The target is plasmid stabilization protein from an unclassified *Novosphingobium*.

Target sequence: MHEVRISRQAQADLEEIQLRSLTEFGAPTTRAFMAGFDDIFARLKMYPLVGRVRPEYGRNVRSCLRAPYLVLYRFEADIVSIQRILHSSRRTEPLGKGEP

Starting nanobody, both chains numbered sequentially from their first residue: QVQLQESGGGLVQAGGSLRLSCAASEHRFVGYALGWFRQAPGKEREFVAAIYTFAGSTYYADSVKGRFTISRDNAKRTQYLQMSSLKPEDTAVYYCAASYSWSSPTSEKLYAYWGQGTQVTVSS

Predicted starting complex, target first:
Amino acid sequence: MHEVRISRQAQADLEEIQLRSLTEFGAPTTRAFMAGFDDIFARLKMYPLVGRVRPEYGRNVRSCLRAPYLVLYRFEADIVSIQRILHSSRRTEPLGKGEP
Amino acid sequence: QVQLQESGGGLVQAGGSLRLSCAASEHRFVGYALGWFRQAPGKEREFVAAIYTFAGSTYYADSVKGRFTISRDNAKRTQYLQMSSLKPEDTAVYYCAASYSWSSPTSEKLYAYWGQGTQVTVSS
Repeated sequence: MHEVRISRQAQADLEEIQLRSLTEFGAPTTRAFMAGFDDIFARLKMYPLVGRVRPEYGRNVRSCLRAPYLVLYRFEADIVSIQRILHSSRRTEPLGKGEP
Repeated sequence: QVQLQESGGGLVQAGGSLRLSCAASEHRFVGYALGWFRQAPGKEREFVAAIYTFAGSTYYADSVKGRFTISRDNAKRTQYLQMSSLKPEDTAVYYCAASYSWSSPTSEKLYAYWGQGTQVTVSS
């Protein structure tokens, strides 16, 4: 079992996703949608190498899909660090230096 | 440095109610898991309640289930602990806490940020 940490940048991404979802769909739908990211984090806690390797986003970056979002993470020193949660239609940019 | 601040503690008679509040010193601090812990004199600090910031899922210690409610106002970035049907055994210093870690929300060691504590005293 590994630790899963949510970076400050990923928390900002989640706030943006939540706000957009509240505006479009209201609170009950948004809570259900946001809970799907917890399912991803639970999976990564058990299977940190399950995500697709994504070198275009940077060294040691992997992804899991929660459509329409990509959860981008690194697994280093037995810690899963969630780096970004980006809409899959966005242009690809390398990740900056992640929050420790 | 993020610092959490509790408020709303005090003296209340058994059967009464109190609402505790917790806010962060830094306005953009969110935390992924937000929790309350308590420590009575001579005892170890114990888990009380937690909430995941975005999903809103809640968790309670068995000793408070049905009597306490944790909630969060995301716009104000403030979490609350509504305590009802208070008992003398609820007397303790109550601490709010926050974590960036996605893990069991009941594990004290995964909470990185802590408040100073607020005293709750329930008289018989």

Every structure and every effect on binding described here is computed, a presumably reasonable guess by a model rather than a laboratory measurement.

### Variant 1: Tyr52→Asn + Ala55→Ser

Both mutations fall in CDR2 of the binder. In the parent, here the starting nanobody, Tyr52 rests against the target's Asp38, and the small Ala55 sits against Ala35. Asn shortens the first side chain and removes its ring; Ser adds a hydroxyl to the second.

The pair is predicted to be very harmful, so the parent stays. The model finds no placement it trusts, leaving no new contacts to interpret. The parent's contacts don't explain so large a drop, nor which mutation causes it.

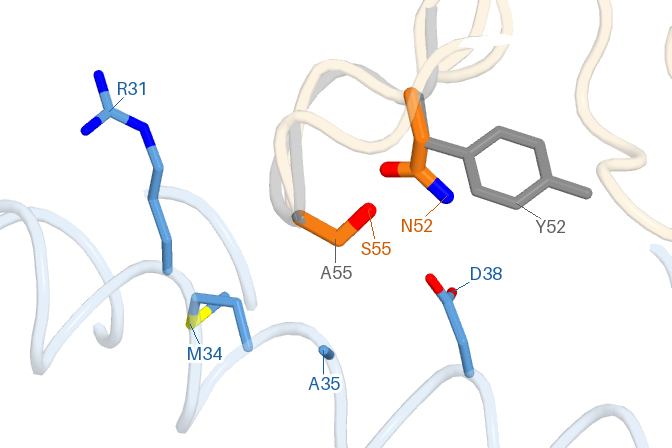
Tyr52→Asn and Ala55→Ser laid onto the parent's pose, with the old side chains gray, the new ones orange, and target residues Arg31, Met34, Ala35 and Asp38 blue. Here and below, any dashes link polar atoms that lie close in one sampled model; the discussion ignores those that don't recur across predictions.

### Variant 2: Ala55→Trp + Trp102→Ala

This variant puts a large ring at position 55, beside target Ala35, and removes one from CDR3. Trp102 lies across Val4, Asp38, Phe41, Ala42 and Lys45 of the target, hydrogen-bonds to Asp38, and pairs backbone to backbone with Val4.

Computed binding goes down sharply, and the parent is kept. Again no reliable pose emerges. Ala102 is probably too small to replace the broad contact made by Trp, though the bulky new residue at 55 could also be to blame.

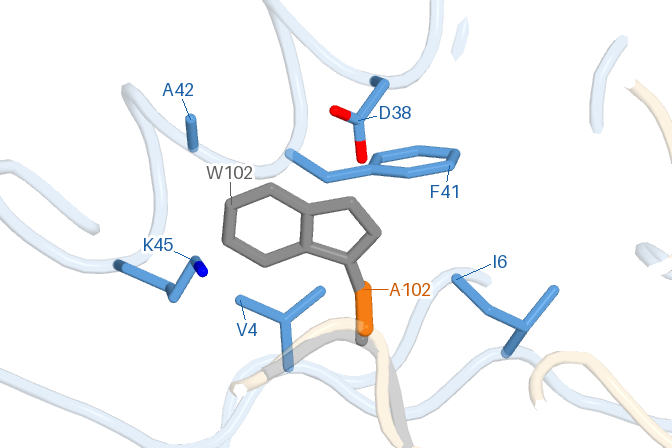
Trp102→Ala, with target residues Val4, Ile6, Asp38, Phe41, Ala42 and Lys45.

### Variant 3: Tyr32→Asp + Ala55→Leu

Tyr32, in CDR1, nestles among the target's Ile6, Leu14 and Phe41 and hydrogen-bonds to Asp38. Asp replaces that ring with a short, negatively charged group. At position 55, Leu is a bulkier greasy neighbor for Ala35 than Ala was.

This is a far poorer predicted binder, and the parent carries on. The interface can't be placed with confidence. A likely reason is that Asp brings charge to a largely nonpolar pocket, close to the target's own acidic Asp38; the share due to Leu55 is unknown.

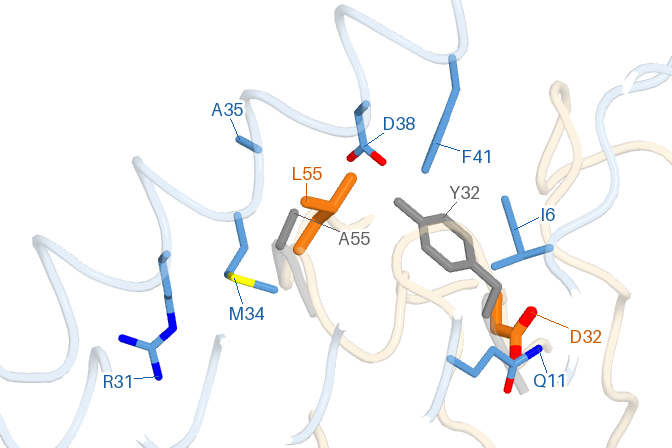
Tyr32→Asp and Ala55→Leu laid onto the parent's pose, near target residues Ile6, Gln11, Arg31, Met34, Ala35, Asp38 and Phe41.

### Variant 4: Tyr32→Asn + Tyr100→Trp

Tyr32 changes again, this time to an uncharged polar residue. In CDR3, Tyr100 contacts the target's Arg8 and Gln11 while its backbone pairs with that of Ile6; Trp enlarges the ring there.

The combination is predicted to be strongly harmful, leaving the parent unchanged. No dependable pose is available. Asn lacks the ring that Tyr32 sets against Ile6, Leu14 and Phe41, which may account for part of the loss, but Trp100 is not tested separately.

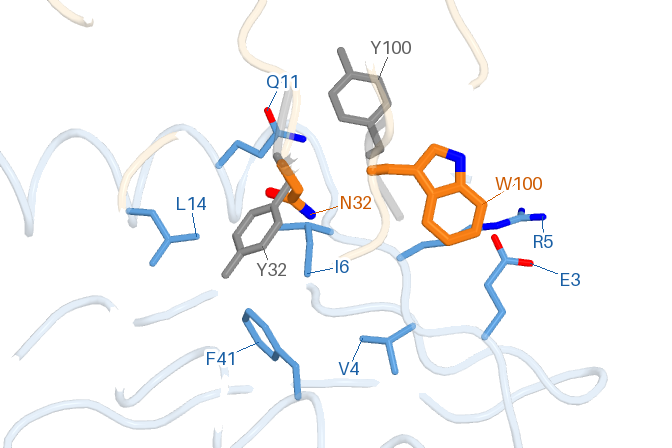
Tyr32→Asn and Tyr100→Trp laid onto the parent's pose, with target residues Glu3, Val4, Arg5, Ile6, Gln11, Leu14 and Phe41.

### Variant 5: Ser103→Asp + Leu110→Gln

Both CDR3 positions lie at the edge of the interface. Ser103 only grazes the target's Glu3 and Lys45, and Leu110 has marginal contact with Glu3. The first mutation adds a negative charge; the second swaps a greasy side chain for a polar one.

The result is a better predicted binder, and it becomes the parent. Asp103 forms a salt bridge with Lys45 and hydrogen-bonds to the backbone of Val4, despite lying near the like-charged Glu3. Gln110 still does little. Ser101 gives up its hydrogen bond to Glu3, and Trp102 its packing against Asp38. The opposite charges of Asp103 and Lys45 plausibly contribute to the gain.

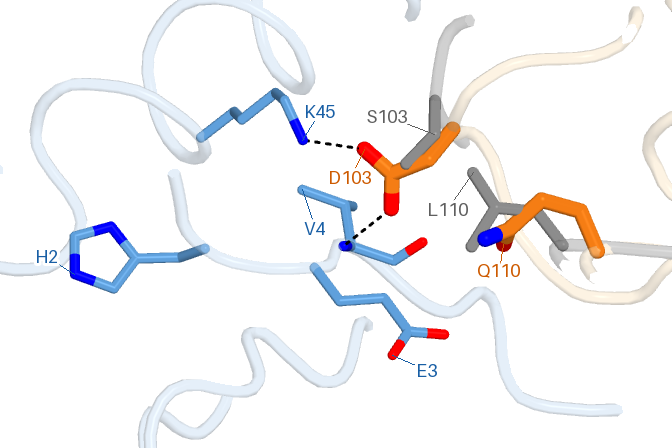
Ser103→Asp and Leu110→Gln, with target residues His2, Glu3, Val4 and Lys45.

### Variant 6: Tyr52→Asn + Tyr100→Asn

In this parent, Tyr52 has only slight contact with target Asp38. Tyr100 lies against the target's Arg5 and Pro100 and keeps its backbone pairing with Ile6. Both rings give way to small amides.

Computed binding goes up, and this variant becomes the parent. Asn52 hydrogen-bonds to Asp38; Asn100 keeps the Ile6 pairing and gains a hydrogen bond to Gln11. Nearby, Phe54 shifts its packing from Gln18 to Gln11. Compact polar side chains may suit these polar neighbors, but the two mutations are not separated.

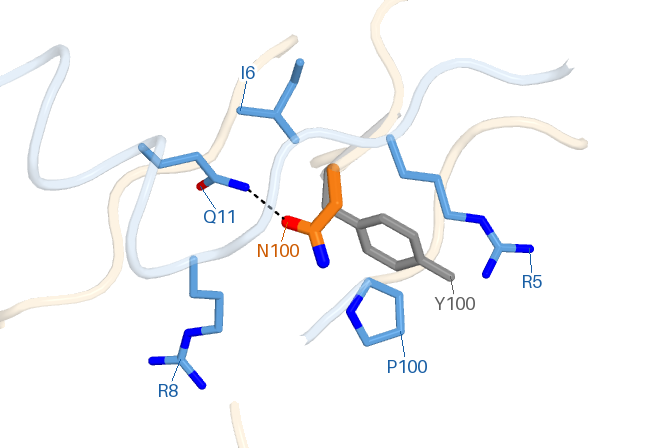
Tyr100→Asn, with target residues Arg5, Ile6, Arg8, Gln11 and Pro100.

### Variant 7: Ala55→Ser + Ala112→Asp

Ala55 touches the target's Ala35. Ala112, late in CDR3, has no lasting contact with the target. One mutation adds a hydroxyl, the other a negative charge.

Together they are predicted to be helpful, and the variant is carried forward. Ser55 stays against Ala35, while Asp112 forms a salt bridge with the target's Arg5. Tyr32 now reaches Gln11, the backbone of Thr53 hydrogen-bonds to Gln18, and Phe54 packs against Gln18 again. Trp102 loses its contacts with Val4 and its hydrogen bond to Asp38. The new charge pair is a plausible source of the gain.

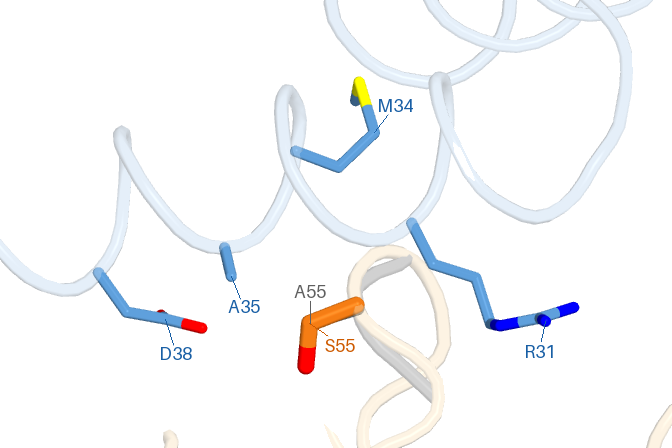
Ala55→Ser, with target residues Arg31, Met34, Ala35 and Asp38.

### Variant 8: Asn100→Thr + Asp103→Gln

Asn100 pairs with Ile6 through its backbone and hydrogen-bonds to Gln11. Asp103 holds Lys45 through a salt bridge and also bonds to the backbone of Val4. Both replacements are polar and uncharged.

This variant is a much poorer predicted binder, so the parent remains. Thr100 keeps the backbone pairing but merely packs against Gln11, and Gln103 has only faint contact with Glu3 and Lys45. Trp102 recovers its Val4 contacts and Asp38 hydrogen bond, while Tyr32 and Phe54 lose Gln11 and Thr53 loses Gln18. Neutral Gln cannot form the salt bridge that Asp103 made, a likely part of the cost.

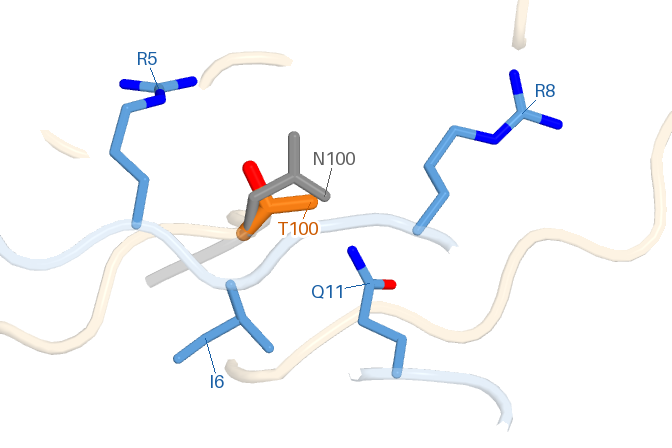
Asn100→Thr, with target residues Arg5, Ile6, Arg8 and Gln11.

### Variant 9: Arg28→Lys + Ala33→Ile

Neither CDR1 residue has a lasting contact with the target. Lys preserves the positive charge of Arg28, while Ile is a larger nonpolar side chain than Ala33.

Computed binding goes up, and the variant becomes the parent. The new residues still don't touch the target. Elsewhere, Val30 now meets Glu15 and Trp102 regains packing on Val4 and Asp38, while Asp103 keeps its salt bridge to Lys45 but packs less closely. Any benefit must therefore be indirect, and the contacts don't show which mutation provides it.

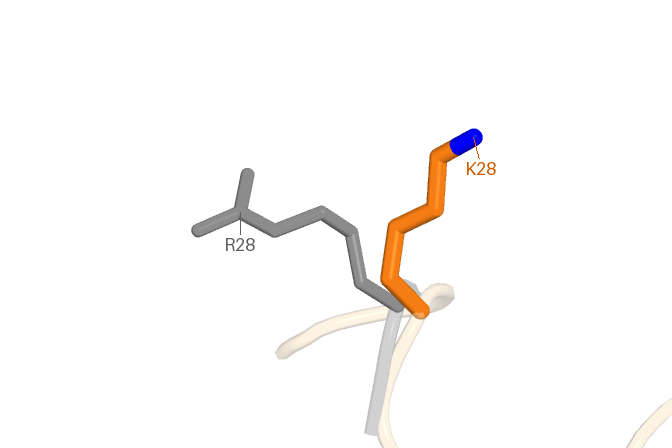
Arg28→Lys, with no target residue close enough to be drawn.

### Variant 10: Phe54→Leu + Asn100→Ala

Phe54, in CDR2, spreads over the target's Gln11, Leu14, Glu15 and Met34, and its backbone hydrogen-bonds to Gln18. Leu keeps the greasy character without the ring. Ala removes the amide of Asn100, which bonds to Gln11.

The pair is predicted to be very harmful, and the parent stands. Leu54 reaches Leu14, Met34 and Phe41 but loses Gln11, Glu15 and the Gln18 hydrogen bond. Ala100 retains only the backbone pairing with Ile6. Glu26 also loses its salt bridge with Arg8, even as Trp102 regains hydrogen bonds to Val4 and Asp38. Leu probably cannot cover the surface as Phe does.

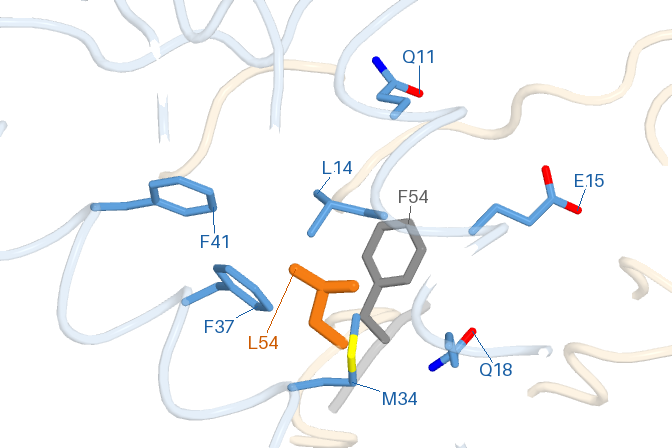
Phe54→Leu, with target residues Gln11, Leu14, Glu15, Gln18, Met34, Phe37 and Phe41.

### Variant 11: Gly31→Asn + Asn52→Tyr

Gly31 makes a backbone hydrogen bond to target Gln11, and Asn52 hydrogen-bonds to Asp38. The first mutation adds a side chain where there was none; the second restores the starting Tyr.

Computed binding drops sharply, and the parent is retained. Asn31 keeps the backbone bond, but Tyr52 has only weak contact with Asp38. Val30 loses Gln11 and Glu15, and Tyr32 loses Gln11, although Trp102 regains hydrogen bonds to Val4 and Asp38. Losing the Asn52 hydrogen bond may matter, but Asn31 could also be disruptive.

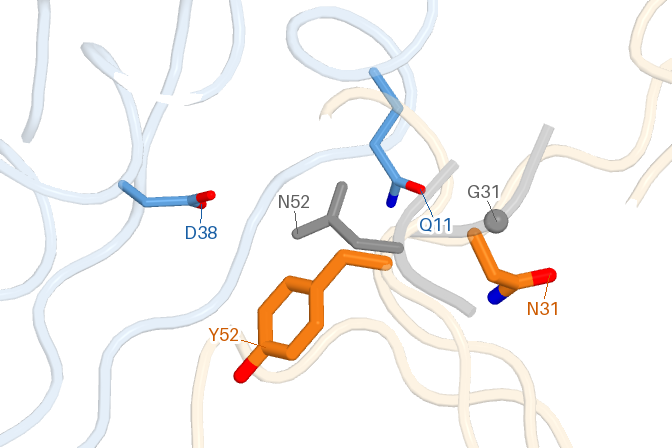
Gly31→Asn and Asn52→Tyr, with target residues Gln11 and Asp38.

### Variant 12: Phe54→Met + Gln110→Glu

Phe54 still covers Gln11, Leu14, Glu15 and Met34, while Gln110 just reaches the target's Arg5. Met is nonpolar and flexible but has no ring; Glu adds a negative charge.

This is a poorer predicted binder, and the parent is unchanged. Met54 keeps Leu14, Met34 and the backbone bond to Gln18, but not Gln11 or Glu15. Glu110 gains a salt bridge with Arg5 while sitting near the like-charged Glu3. The narrower coverage by Met is one plausible cost that the new salt bridge does not offset.

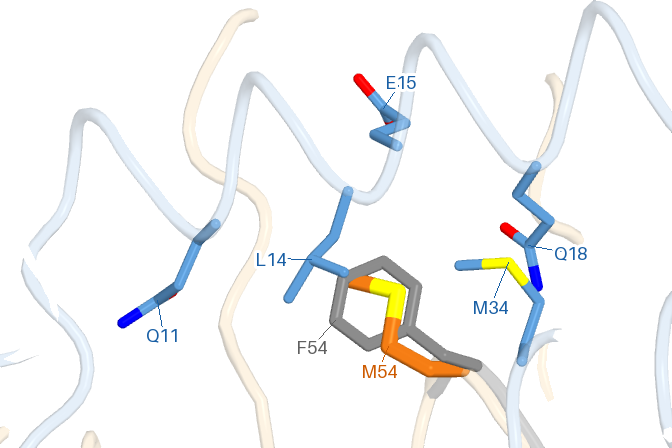
Phe54→Met, with target residues Gln11, Leu14, Glu15, Gln18 and Met34.

### Variant 13: Val30→His + Phe54→Asp

Val30 packs against the target's Gln11 and Glu15, next to the area covered by Phe54. His is larger and more polar than Val; Asp exchanges the Phe ring for a short acidic group.

The variant is predicted to be strongly harmful, so the parent continues. No pose is trustworthy. Asp54 would put a negative charge near Glu15 and nonpolar Leu14 and Met34, a likely mismatch, while the effect of His30 stays unresolved.

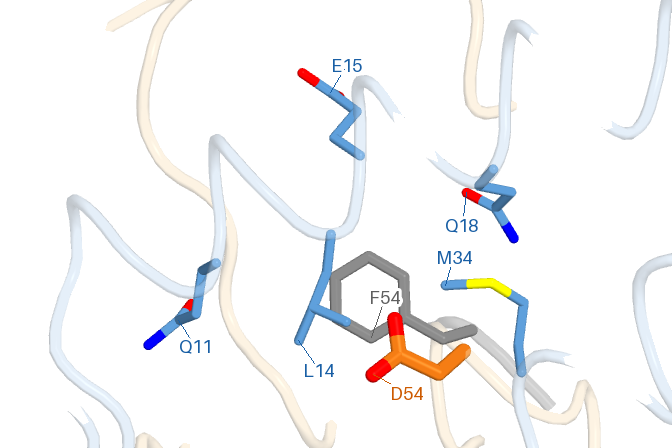
Phe54→Asp laid onto the parent's pose, with target residues Gln11, Leu14, Glu15, Gln18 and Met34.

### Variant 14: Thr53→Glu + Asp103→Ala

Thr53 hydrogen-bonds to target Gln18 through its backbone, and Asp103 forms the salt bridge with Lys45. One mutation introduces an acid, the other removes one.

Computed binding goes down by a large margin; the parent is kept. Glu53 has little contact with Gln18, and Ala103 has none with the target. Tyr32 and Val30 lose their Gln11 contacts, while Ser101 bonds to Glu3 and Trp102 to Val4 and Asp38. Uncharged Ala cannot replace the salt bridge, though Glu53 may share the blame.

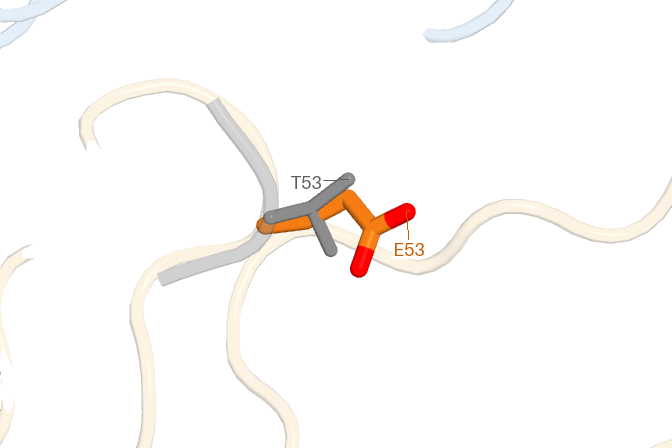
Thr53→Glu, with no target residue close enough to be drawn.

### Variant 15: Phe54→Leu + Ser55→Asp

Leu returns at position 54, now beside a new acid. Ser55 sits snugly against the target's Ala35, and Asp adds both size and negative charge there.

The outcome is a far poorer predicted binder, and the parent holds. The model offers no confident arrangement. A charge facing nonpolar Ala35 is a plausible problem, on top of whatever is lost with the Phe ring.

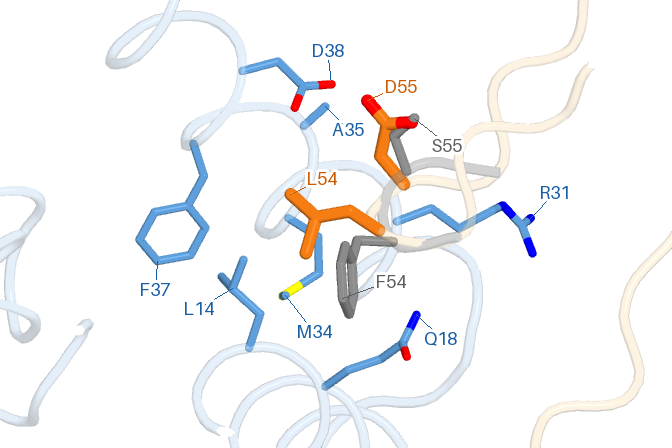
Phe54→Leu and Ser55→Asp laid onto the parent's pose, with target residues Leu14, Gln18, Arg31, Met34, Ala35, Phe37 and Asp38.

### Variant 16: Gln110→Leu + Asp112→Tyr

Gln110 makes slight contact with target Arg5, to which Asp112 is joined by a salt bridge. Leu restores the starting residue at 110, and Tyr replaces the acid with a large, neutral ring.

The pair is predicted to be harmful, and the parent stays in place. Leu110 only brushes Glu3; Tyr112 hydrogen-bonds to Glu3 but gives up the charge pairing with Arg5. Tyr32 also loses its backbone bond to Gln11. The missing salt bridge is a reasonable partial explanation.

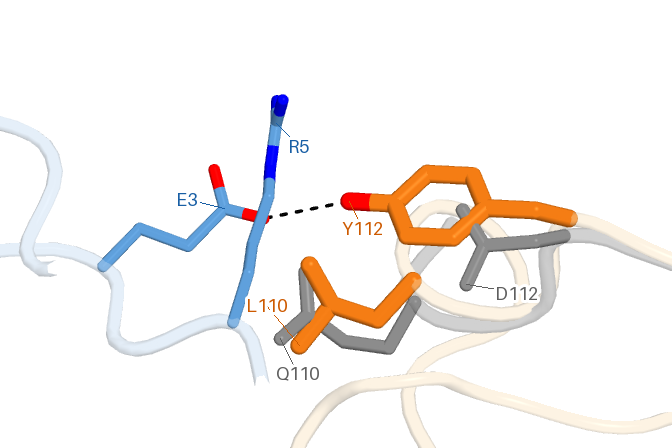
Gln110→Leu and Asp112→Tyr, with target residues Glu3 and Arg5.

### Variant 17: Asn100→Gly + Ser107→Asp

Asn100 keeps its backbone pairing with Ile6 and its hydrogen bond to Gln11. Ser107 has no lasting contact with the target. Gly strips away the first side chain; Asp adds a charge at the second position.

Computed binding goes down, and the parent is again retained. Gly100 preserves the backbone pairing but not the Gln11 bond, and Asp107 finds no partner. Tyr32 loses its backbone bond to Gln11 as well. The missing Asn side chain probably contributes.

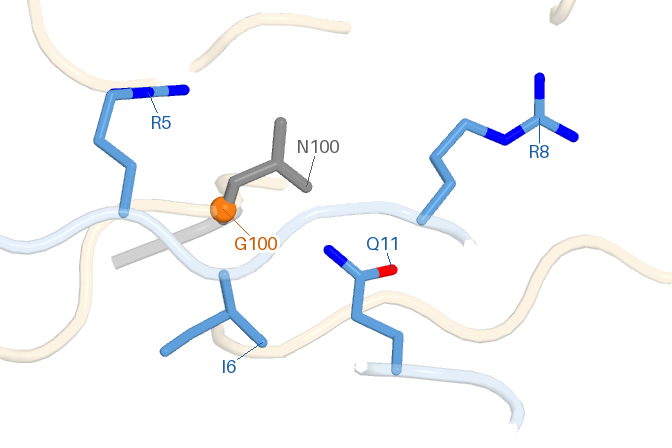
Asn100→Gly, with target residues Arg5, Ile6, Arg8 and Gln11.

### The best design

The best design is the parent left standing after the last comparison, the variant made by Arg28→Lys + Ala33→Ile. Relative to the starting nanobody it also carries Tyr52→Asn, Ala55→Ser, Tyr100→Asn, Ser103→Asp, Leu110→Gln and Ala112→Asp. It is a far better predicted binder than the start, with a confidently modelled interface.

Final sequence: QVQLQESGGGLVQAGGSLRLSCAASEHKFVGYILGWFRQAPGKEREFVAAINTFSGSTYYADSVKGRFTISRDNAKRTQYLQMSSLKPEDTAVYYCAASNSWDSPTSEKQYDYWGQGTQVTVSS

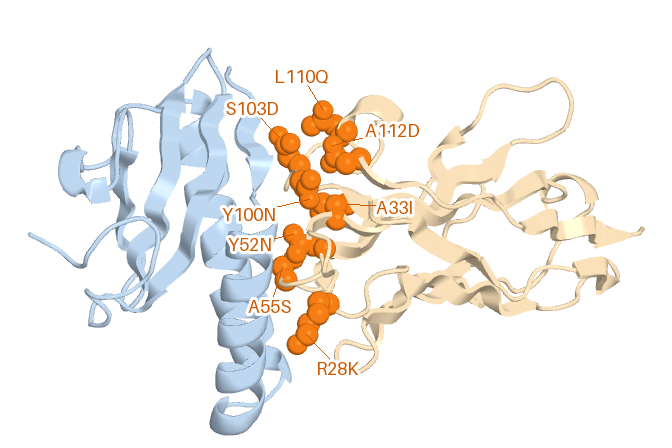
The whole final complex, with the target pale blue, the binder pale orange, and the side chains that differ from the start shown as orange spheres.

### What this target wants from a binder

The predictions favor aromatic side chains at the center. Phe54 should stay: Leu, Met and Asp all accompany losses. Tyr32 and Trp102 also look worth keeping, since Asp or Asn at 32 and Ala at 102 appear only in much poorer variants, though always with a second mutation. Recovering Trp102's hydrogen bonds does not by itself rescue a variant.

Around that center, the predictions favor acids facing the target's bases: Asp103 toward Lys45 and Asp112 toward Arg5. Gln or Ala at 103 and Tyr at 112 lose these salt bridges. An acid elsewhere is no sure gain, as the variants with Glu53, Asp55 and Glu110 suggest.

Asn100 suits Gln11 better than Thr, Ala or Gly appears to, while Asn52 suits Asp38 in the improved background; with Ser55 in the starting nanobody, it did not help. Position 55 calls for something small, Ala or Ser, beside Ala35; Trp, Leu and Asp all coincide with large losses. Because mutations came in pairs, these preferences are best treated as strong hints, with single mutations the clearest way to test them.